# A nanobody interface on a YchJ family metal-binding protein

The target is a YchJ family metal-binding protein from *Gilvimarinus*, and the binder is a nanobody. Residues are numbered sequentially along each chain as shown.

Target sequence: MPLTAPINCPCGSGNATADCCGPLIFEGQSAPTAERLMRSRYTAHVVQAIDYLWQTWSVSSRNRTSKEAIDDWARSCHWLGLDILACEGGGADDDTGTVTFSARYQLGQQTHHHLEKSLFRRESGHWRYIDHCG

Starting nanobody: QVQLVESGGGLVQPGGSLRLSCVDSRSILIHYESNWYRQAPGKERELVAALGVSGRTKYADSVKGRFTISRDNAKNTVYLQMRDLKPEDTAVYYCNLLSGMRPGYNPWGQGTQVTVSS

Computed backbone of the complex, before any changes:
């Protein structure tokens, strides 16, 4: 666990980072559900774990972004929190699922709320972020 | 539904200048990397210029020093100022937005034709 990682998990689970997103981001554990992947991807933005964001992005969707765009975005935002609003599928035994969430951040001097319903799918046994849906 | 709309193309002689515009009616430019691409007949679409959320820029080697990307957030517009145009710059030019949070929101528009010939 890097020294710069927040002690409380930024994803808002109420757990310590070391017991929540940290093992997924820093210690090679696979997210067991789409929700856990979503939480870990939010935390990865906060801690600027760009390789983790890239690796958990669907291969089929990566040509519409870049590590540089992800890095620039994550570093430009001051992250304020995450709320998971709904999950459909995406459980440990599922191959697909969606997670609806609100991520809040400050960019410049304005506060923004990013509401998204995200599609997740297993690729080669691992949950991956596909794209927004709905 | 809402799409990026490119304009400002045309026929120009070598050495000439054009300014392309890309309008986003959604007022979301500050959240995205803004990119210009071009596609010549029979070739792959290629990145020409990128303007990051931070304001950092990146240019294809073939246009560096001749093209400038910028944006005007009040007008929801991204620009590509092209100077010293060459026949090899002939292409349809497209703008697109990239998000570090989600990849595939922005469909390609019709683009704007730039033709450089004597």
């Amino acid at each position: 666990m890097p020294l710069t990682a927040p002690i409380n998990c930024p994803c808002g689970s109420g757990n310590a980072t070391a017991d929540c997103c940290g093992p997924l981001i820093f210690e090679g554990q696979s997210a067991p559900t789409a929700e856990r992947l979503m939480r870990s991807r939010y935390t990865a933005h906060v801690v600027q774990a760009i390789d983790y964001l890239w690796q958990t992005w669907s291969v089929s969707s990566r040509n519409r972004t870049s590590k540089e765009a992800i890095d620039d975005w994550a570093r430009s935002c001051h992250w304020l929190g995450l709320d998971i609003l709904a999950c459909e599928g995406g459980g440990a035994d599922d191959d697909t699922g969606t997670v609806t969430f609100s991520a809040r951040y400050q960019l410049g001097q304005q506060t923004h709320h990013h509401l998204e319903k995200s599609l997740f799918r297993r690729e080669s046994g691992h949950w991956r972020y596909i794209d927004h849906c709905g | 539904q809402v799409q990026l709309v490119e304009s400002g193309g045309g026929l120009v002689q070598p050495g000439g200048s054009l300014r392309l515009s890309c309008v986003d009616s959604r007022s979301i430019l500050i959240h995205y990397e803004s990119n210009w691409y071009r596609q010549a007949p029979g070739k792959e679409r290629e990145l020409v210029a990128a303007l990051g959320v931070s304001g950092r820029t990146k240019y294809a080697d073939s246009v560096k020093g001749r093209f400038t990307i910028s944006r005007d957030n009040a007008k929801n517009t991204v620009y590509l100022q092209m100077r010293d145009l060459k026949p090899e710059d002939t292409a349809v030019y497209y703008c697109n937005l990239l998000s570090g949070m989600r990849p595939g929101y922005n469909p390609w528009g019709q683009g704007t034709q730039v033709t450089v010939s004597s």

Every structure and every effect described here is computed, not measured: each effect rests on how a structure prediction model scores the interface.

## CDR3 at positions 102 and 104

The first mutant carries R102G, in CDR3. It ranks worse than the starting design, which therefore remains the reference. In the reference, the binder's Arg102 lies against His114, Glu116, Tyr129 and His132, all on target strands. With glycine, the model settles on no placement it trusts, so no new contacts can be read. Glycine has no side chain to cover this surface or to offer charge near Glu116, which probably explains the loss.

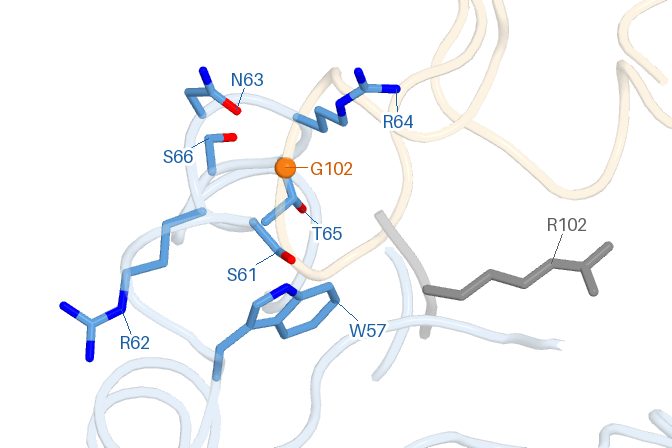
Close-up of R102G laid onto the earlier design's pose, with the old side chain gray, the new one orange and target residues blue, among them Trp57, Ser61, Arg64 and Thr65. The close-ups each come from a single predicted structure, whose polar contacts are dashed; the text follows the consensus of the predictions, so the two can differ.

The next mutant carries G104S, two residues further along CDR3. Its predicted binding is far stronger, and Ser104 enters the reference. Gly104 uses its backbone to hydrogen-bond the target's Asp131; Ser104 instead shares a backbone-to-backbone hydrogen bond with the target's Arg64. The neighboring binder residue Tyr105 now packs against Asp131 and hydrogen-bonds to it. Some contacts disappear: Leu98 with Arg64, Met101 with Trp79, and Arg102 with Glu116. No contact is listed for the new hydroxyl itself, so the gain may come from the rearranged loop, Tyr105 included.

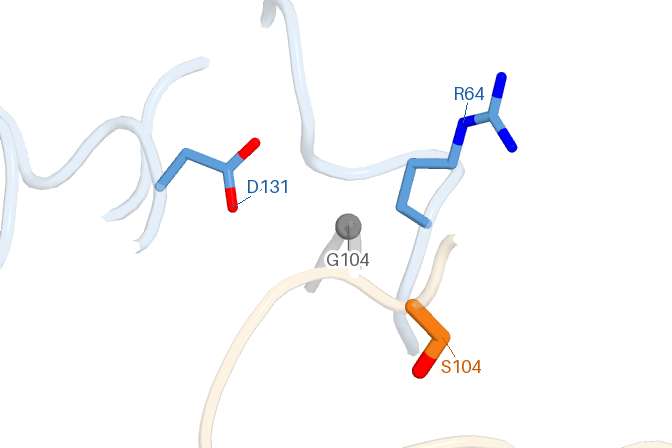
Close-up of G104S with the target's Arg64 and Asp131.

## CDR2 at position 54 and the CDR3 loop

S54D changes a CDR2 residue facing a target helix. The mutant ranks far worse, and the reference keeps Ser54. That serine hydrogen-bonds the target's Asp72 through both its backbone and its side chain. The aspartate version yields no pose the model has confidence in. Asp54 would set a negative charge beside another one, and repulsion from Asp72 is the likely problem.

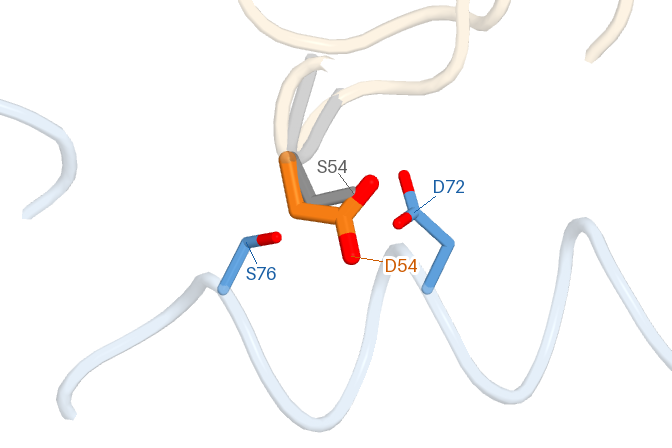
Close-up of S54D laid onto the earlier design's pose, with the target's Asp72 and Ser76.

S104E revisits the CDR3 position that now holds serine. Predicted binding is weaker, so Ser104 stays. The backbone pairing with the target's Arg64 is gone, and Glu104 makes only slight contact with that residue. The binder's Tyr105 also loses its packing on Arg64 and Asp131, along with its hydrogen bond to Asp131. Glutamate's charge is opposite to arginine's, yet this brings no net benefit; its larger side chain may not suit a place where serine fits closely.

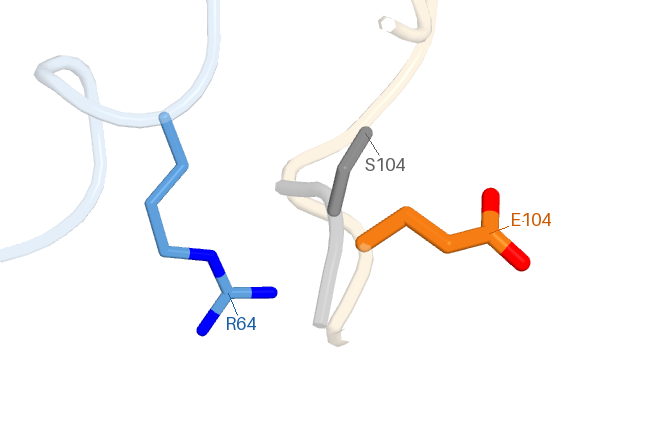
Close-up of S104E with the target's Arg64.

With S99Q, the swap falls near the start of the CDR3 contact region. The mutant ranks far worse, and Ser99 is retained. In the reference, the backbone of Ser99 hydrogen-bonds the target's Thr65, in a loop. No trustworthy placement emerges for Gln99. Glutamine is polar, as serine is, but considerably longer, so crowding is a plausible cause.

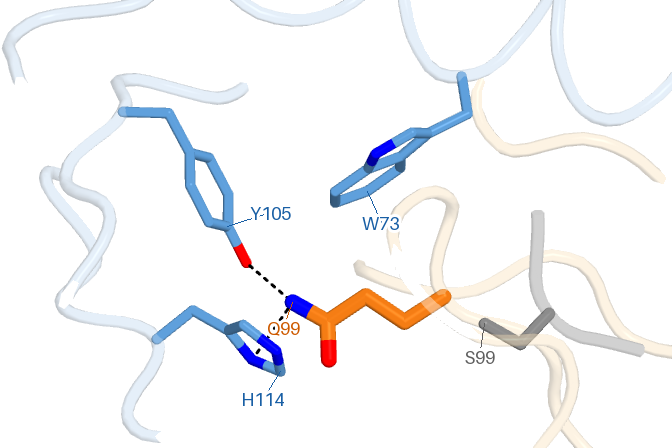
Close-up of S99Q with the target's Trp73, Tyr105 and His114.

P103I replaces the CDR3 proline between Arg102 and Ser104. Predicted binding becomes far weaker, and the reference is unchanged. Pro103 packs against five target residues: Trp57, Ser61 and Arg64 in loops, and Tyr129 and Asp131 in strands. Ile103 keeps the three loop contacts but loses both strand contacts, while the backbone bond between Ser104 and Arg64 also breaks. Isoleucine is hydrophobic too, so greasiness alone does not seem to be enough here; its bulkier side chain may fit less well.

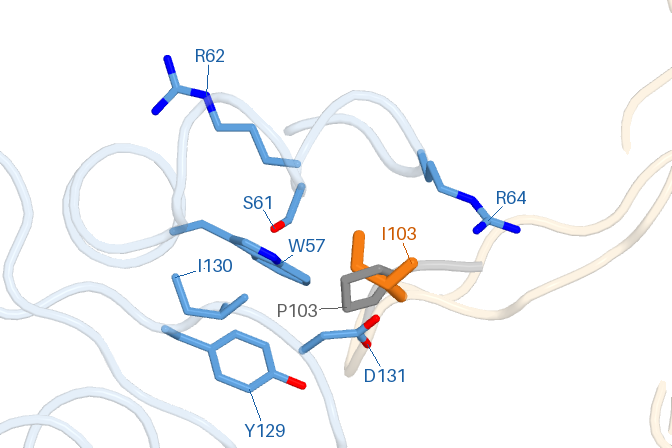
Close-up of P103I with target residues including Trp57, Ser61, Arg64, Tyr129 and Asp131.

## CDR2 at position 53 and the CDR3 loop

V53K is a swap in CDR2, next to Ser54. This mutant ranks far worse, leaving Val53 in the reference. The valine's backbone hydrogen-bonds the target's Asp72, and the residue packs on Ser76 and Leu107. For Lys53 the model offers no dependable pose. A positive charge might be expected to welcome Asp72, but lysine is a poor replacement for a small hydrophobic side chain beside Leu107, and that probably weighs more.

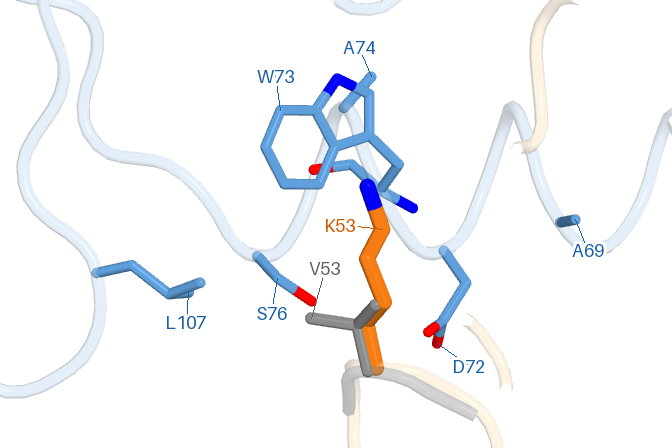
Close-up of V53K laid onto the earlier design's pose, with target residues including Asp72, Trp73, Ser76 and Leu107.

S99M returns to the CDR3 serine whose backbone bonds to the target's Thr65. Again predicted binding is far weaker, and Ser99 stays in place. Met99 has no confidently modelled position, so its contacts cannot be judged. Methionine is hydrophobic where glutamine is polar, but both are much larger than serine. Size is therefore the likelier shared fault.

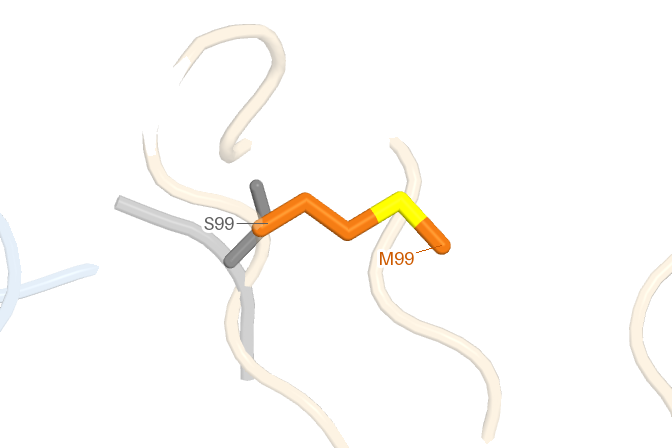
Close-up of S99M, with no target residue close enough to be drawn.

R102Y puts an aromatic residue at the CDR3 position tried earlier as glycine. The mutant ranks worse, and Arg102 is kept. In the current reference, Arg102 packs on the target's His132; Tyr102 packs on both His114 and His132. Nearby, Ser104 trades its backbone bond with Arg64 for hydrogen bonds to Asp131, and both Pro103 and Tyr105 of the binder lose their packing on Arg64. Tyrosine gains aromatic contact but lacks arginine's positive charge, which may be what suits the surroundings of the target's Glu116.

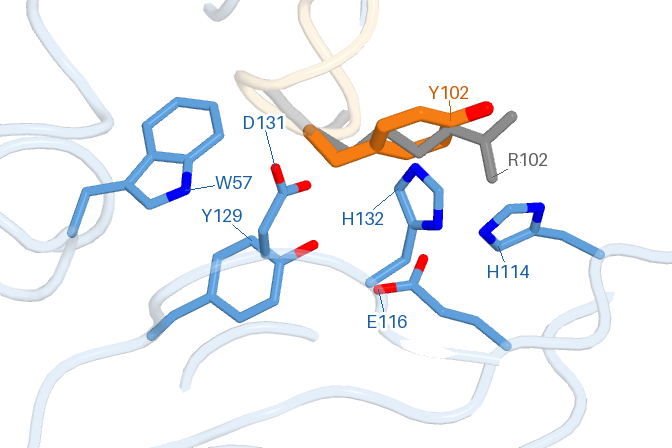
Close-up of R102Y with target residues including His114, Glu116, Tyr129 and His132.

P103Y tests a large aromatic side chain in place of the CDR3 proline. Predicted binding is far weaker, so Pro103 remains. Tyr103 still packs on the target's Trp57 and Ser61 and adds Thr65, but contacts with Arg64, Tyr129 and Asp131 vanish. Elsewhere in the binder, Met101 gains Trp79, while Leu98 loses Ala69, Ser104 loses its bond with Arg64, and Tyr105 loses its hydrogen bond to Asp131. As with isoleucine, the strand contacts go, and a side chain larger than proline is a reasonable suspect.

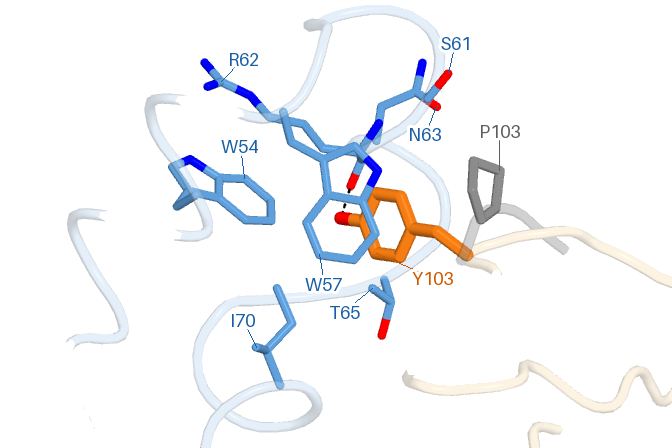
Close-up of P103Y with target residues including Trp57, Ser61, Thr65 and Ile70.

## CDR1 and CDR3 position 101

I30R is a CDR1 swap. The mutant ranks far worse, and Ile30 is retained. The isoleucine packs on the target's Leu107, a strand residue. With arginine there, the model reaches no reliable pose. Replacing a hydrophobic side chain with a charged one next to leucine likely costs more than it returns, much as lysine seems to at position 53.

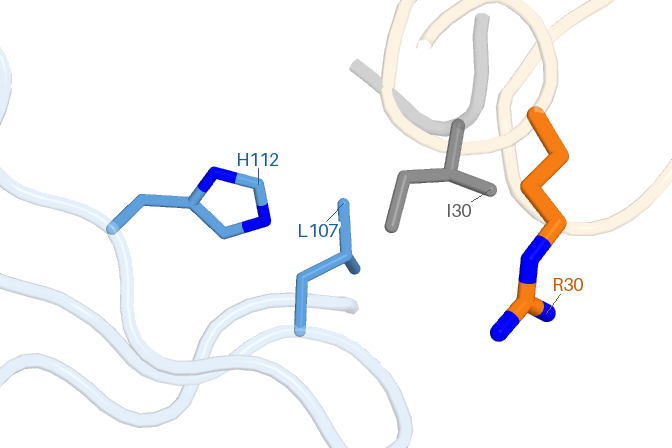
Close-up of I30R with the target's Leu107 and His112.

M101Q alters the middle of CDR3. Predicted binding is stronger, and Gln101 joins Ser104 in the reference. Met101 packs on the target's Trp73, in a helix, and His114, in a strand; Gln101 packs on the same two residues. The contacts therefore do not explain the improvement. They show only that a polar side chain of similar length can occupy the same place.

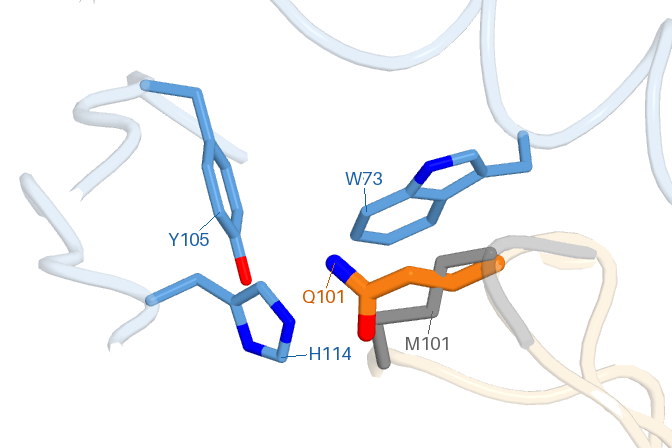
Close-up of M101Q with the target's Trp73, Tyr105 and His114.

H31F changes the CDR1 residue next to Ile30. This mutant ranks better, and Phe31 is carried forward with Gln101 and Ser104. His31 packs on the target's Tyr105 and His112 and hydrogen-bonds to that tyrosine. Phe31 gives up the bond and the tyrosine contact, keeps His112, and packs on Trp73 and Leu107. In CDR3, Arg102 gains a hydrogen bond to the target's His114. A nonpolar aromatic ring is well suited to tryptophan and leucine, which may account for the gain.

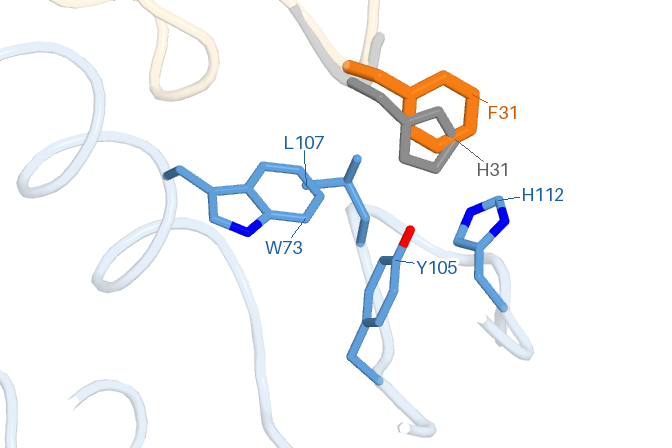
Close-up of H31F with the target's Trp73, Tyr105, Leu107 and His112.

## CDR3 from Leu98 to Tyr105

R102G is now tried on the updated reference. The mutant ranks far worse, and Arg102 stays. In this reference, Arg102 hydrogen-bonds to the target's His114, forms a salt bridge with Glu116 and packs on His132. Gly102 loses all three, and the nanobody is modelled in a different pose, where the residue only grazes His45, Trp57 and Trp73. Loss of arginine's charged side chain is the likely cause.

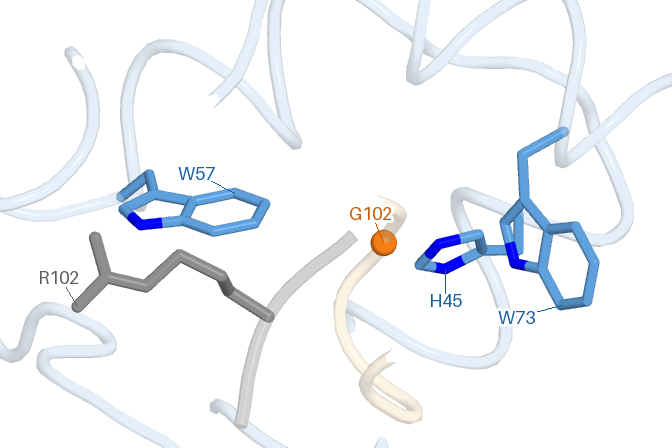
Close-up of R102G, the old binder laid onto the new pose, with the target's His45, Trp57 and Trp73.

L98I exchanges one hydrophobic residue for another at the beginning of the CDR3 contact region. Predicted binding is weaker, and Leu98 is kept. Leu98 packs on the target's Thr65 and on Ala69, in a helix; Ile98 retains only Thr65. Arg102 also loses its hydrogen bond to His114. The two side chains have the same size and similar polarity, so the difference probably lies in their shape.

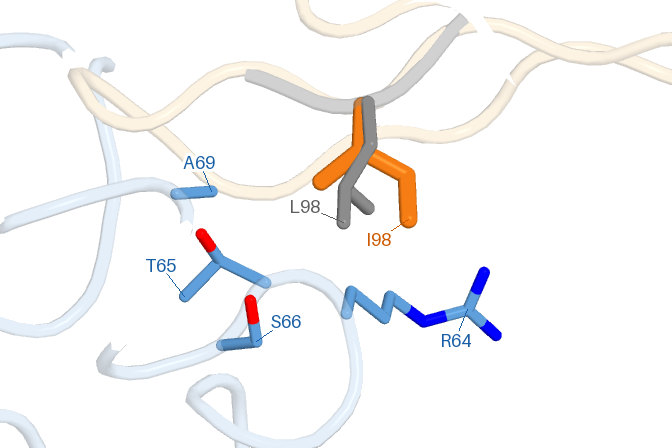
Close-up of L98I with the target's Arg64, Thr65, Ser66 and Ala69.

Y105D replaces the binder's own Tyr105, at the far end of the CDR3 contacts. The mutant ranks worse, and the tyrosine remains. Tyr105 packs on the target's Arg64 and Asp131 and hydrogen-bonds to Asp131. Asp105 has just a marginal contact with Arg64. Arg102 gains packing on Tyr129 but loses its bond to His114. Aspartate removes the aromatic ring and brings a negative charge toward Asp131, a probable source of repulsion.

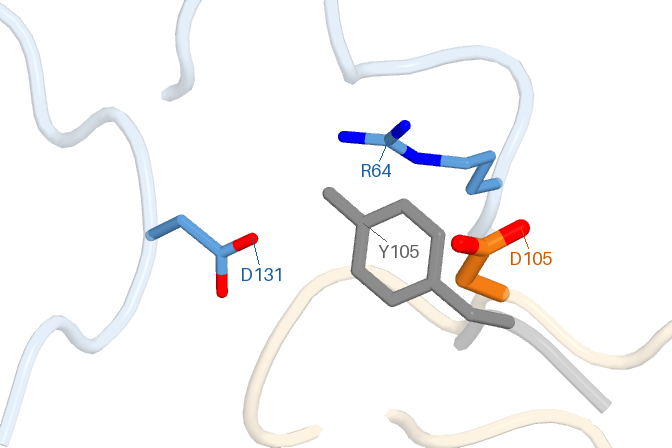
Close-up of Y105D with the target's Arg64 and Asp131.

R102K keeps a positive charge at position 102. The mutant ranks about level with the reference, which keeps Arg102. Lys102 still packs on the target's His132, but the hydrogen bond to His114 and the salt bridge with Glu116 are no longer modelled. Gln101 gains packing on His114. Retained positive charge may be why lysine is tolerated where glycine and tyrosine are not.

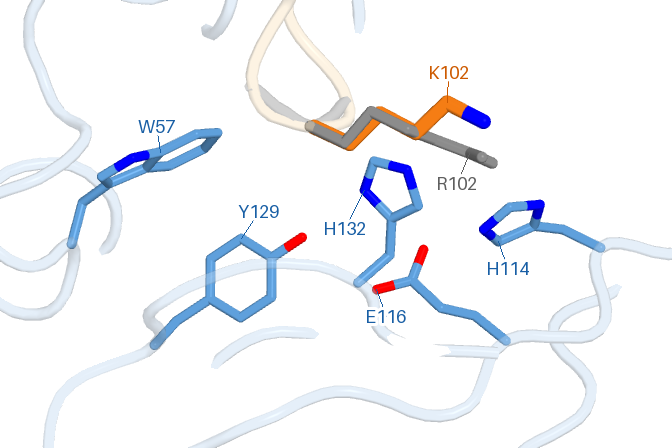
Close-up of R102K with target residues including His114, Glu116, Tyr129 and His132.

## The resulting design

The best-ranked design combines H31F, M101Q and G104S, and its predicted binding is far stronger than that of the starting nanobody.

Final nanobody: QVQLVESGGGLVQPGGSLRLSCVDSRSILIFYESNWYRQAPGKERELVAALGVSGRTKYADSVKGRFTISRDNAKNTVYLQMRDLKPEDTAVYYCNLLSGQRPSYNPWGQGTQVTVSS

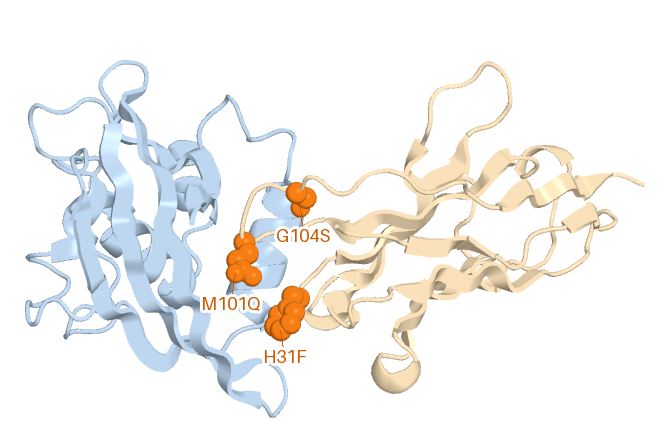
The whole final complex, target pale blue and binder pale orange, with side chains that differ from the start as orange spheres.

## What this target wants from a binder

The predictions favor a CDR3 that fits closely between the target's loop around Arg64 and its strands. Position 102 calls for a positive charge near Glu116: arginine and lysine rank alike, while glycine and tyrosine do worse. Proline is best among the residues tried at 103, and larger isoleucine or tyrosine should be avoided. Serine is preferred at 104 over both glycine and glutamate, and tyrosine at 105 over aspartate. Position 99 needs a small residue, since glutamine and methionine both fail badly in the model. Leucine outranks isoleucine at 98, and glutamine outranks methionine at 101, though the contacts leave that last preference unexplained.

In CDR1 and CDR2, the surface around Leu107 favors hydrophobic side chains: phenylalanine at 31 over histidine, isoleucine at 30 over arginine, and valine at 53 over lysine. Serine suits position 54, where aspartate would face Asp72. Negative charge is best kept away from Asp72 and Asp131.

Each swap is tested alone, but several shift contacts elsewhere, so a position's preference may partly reflect its neighbors.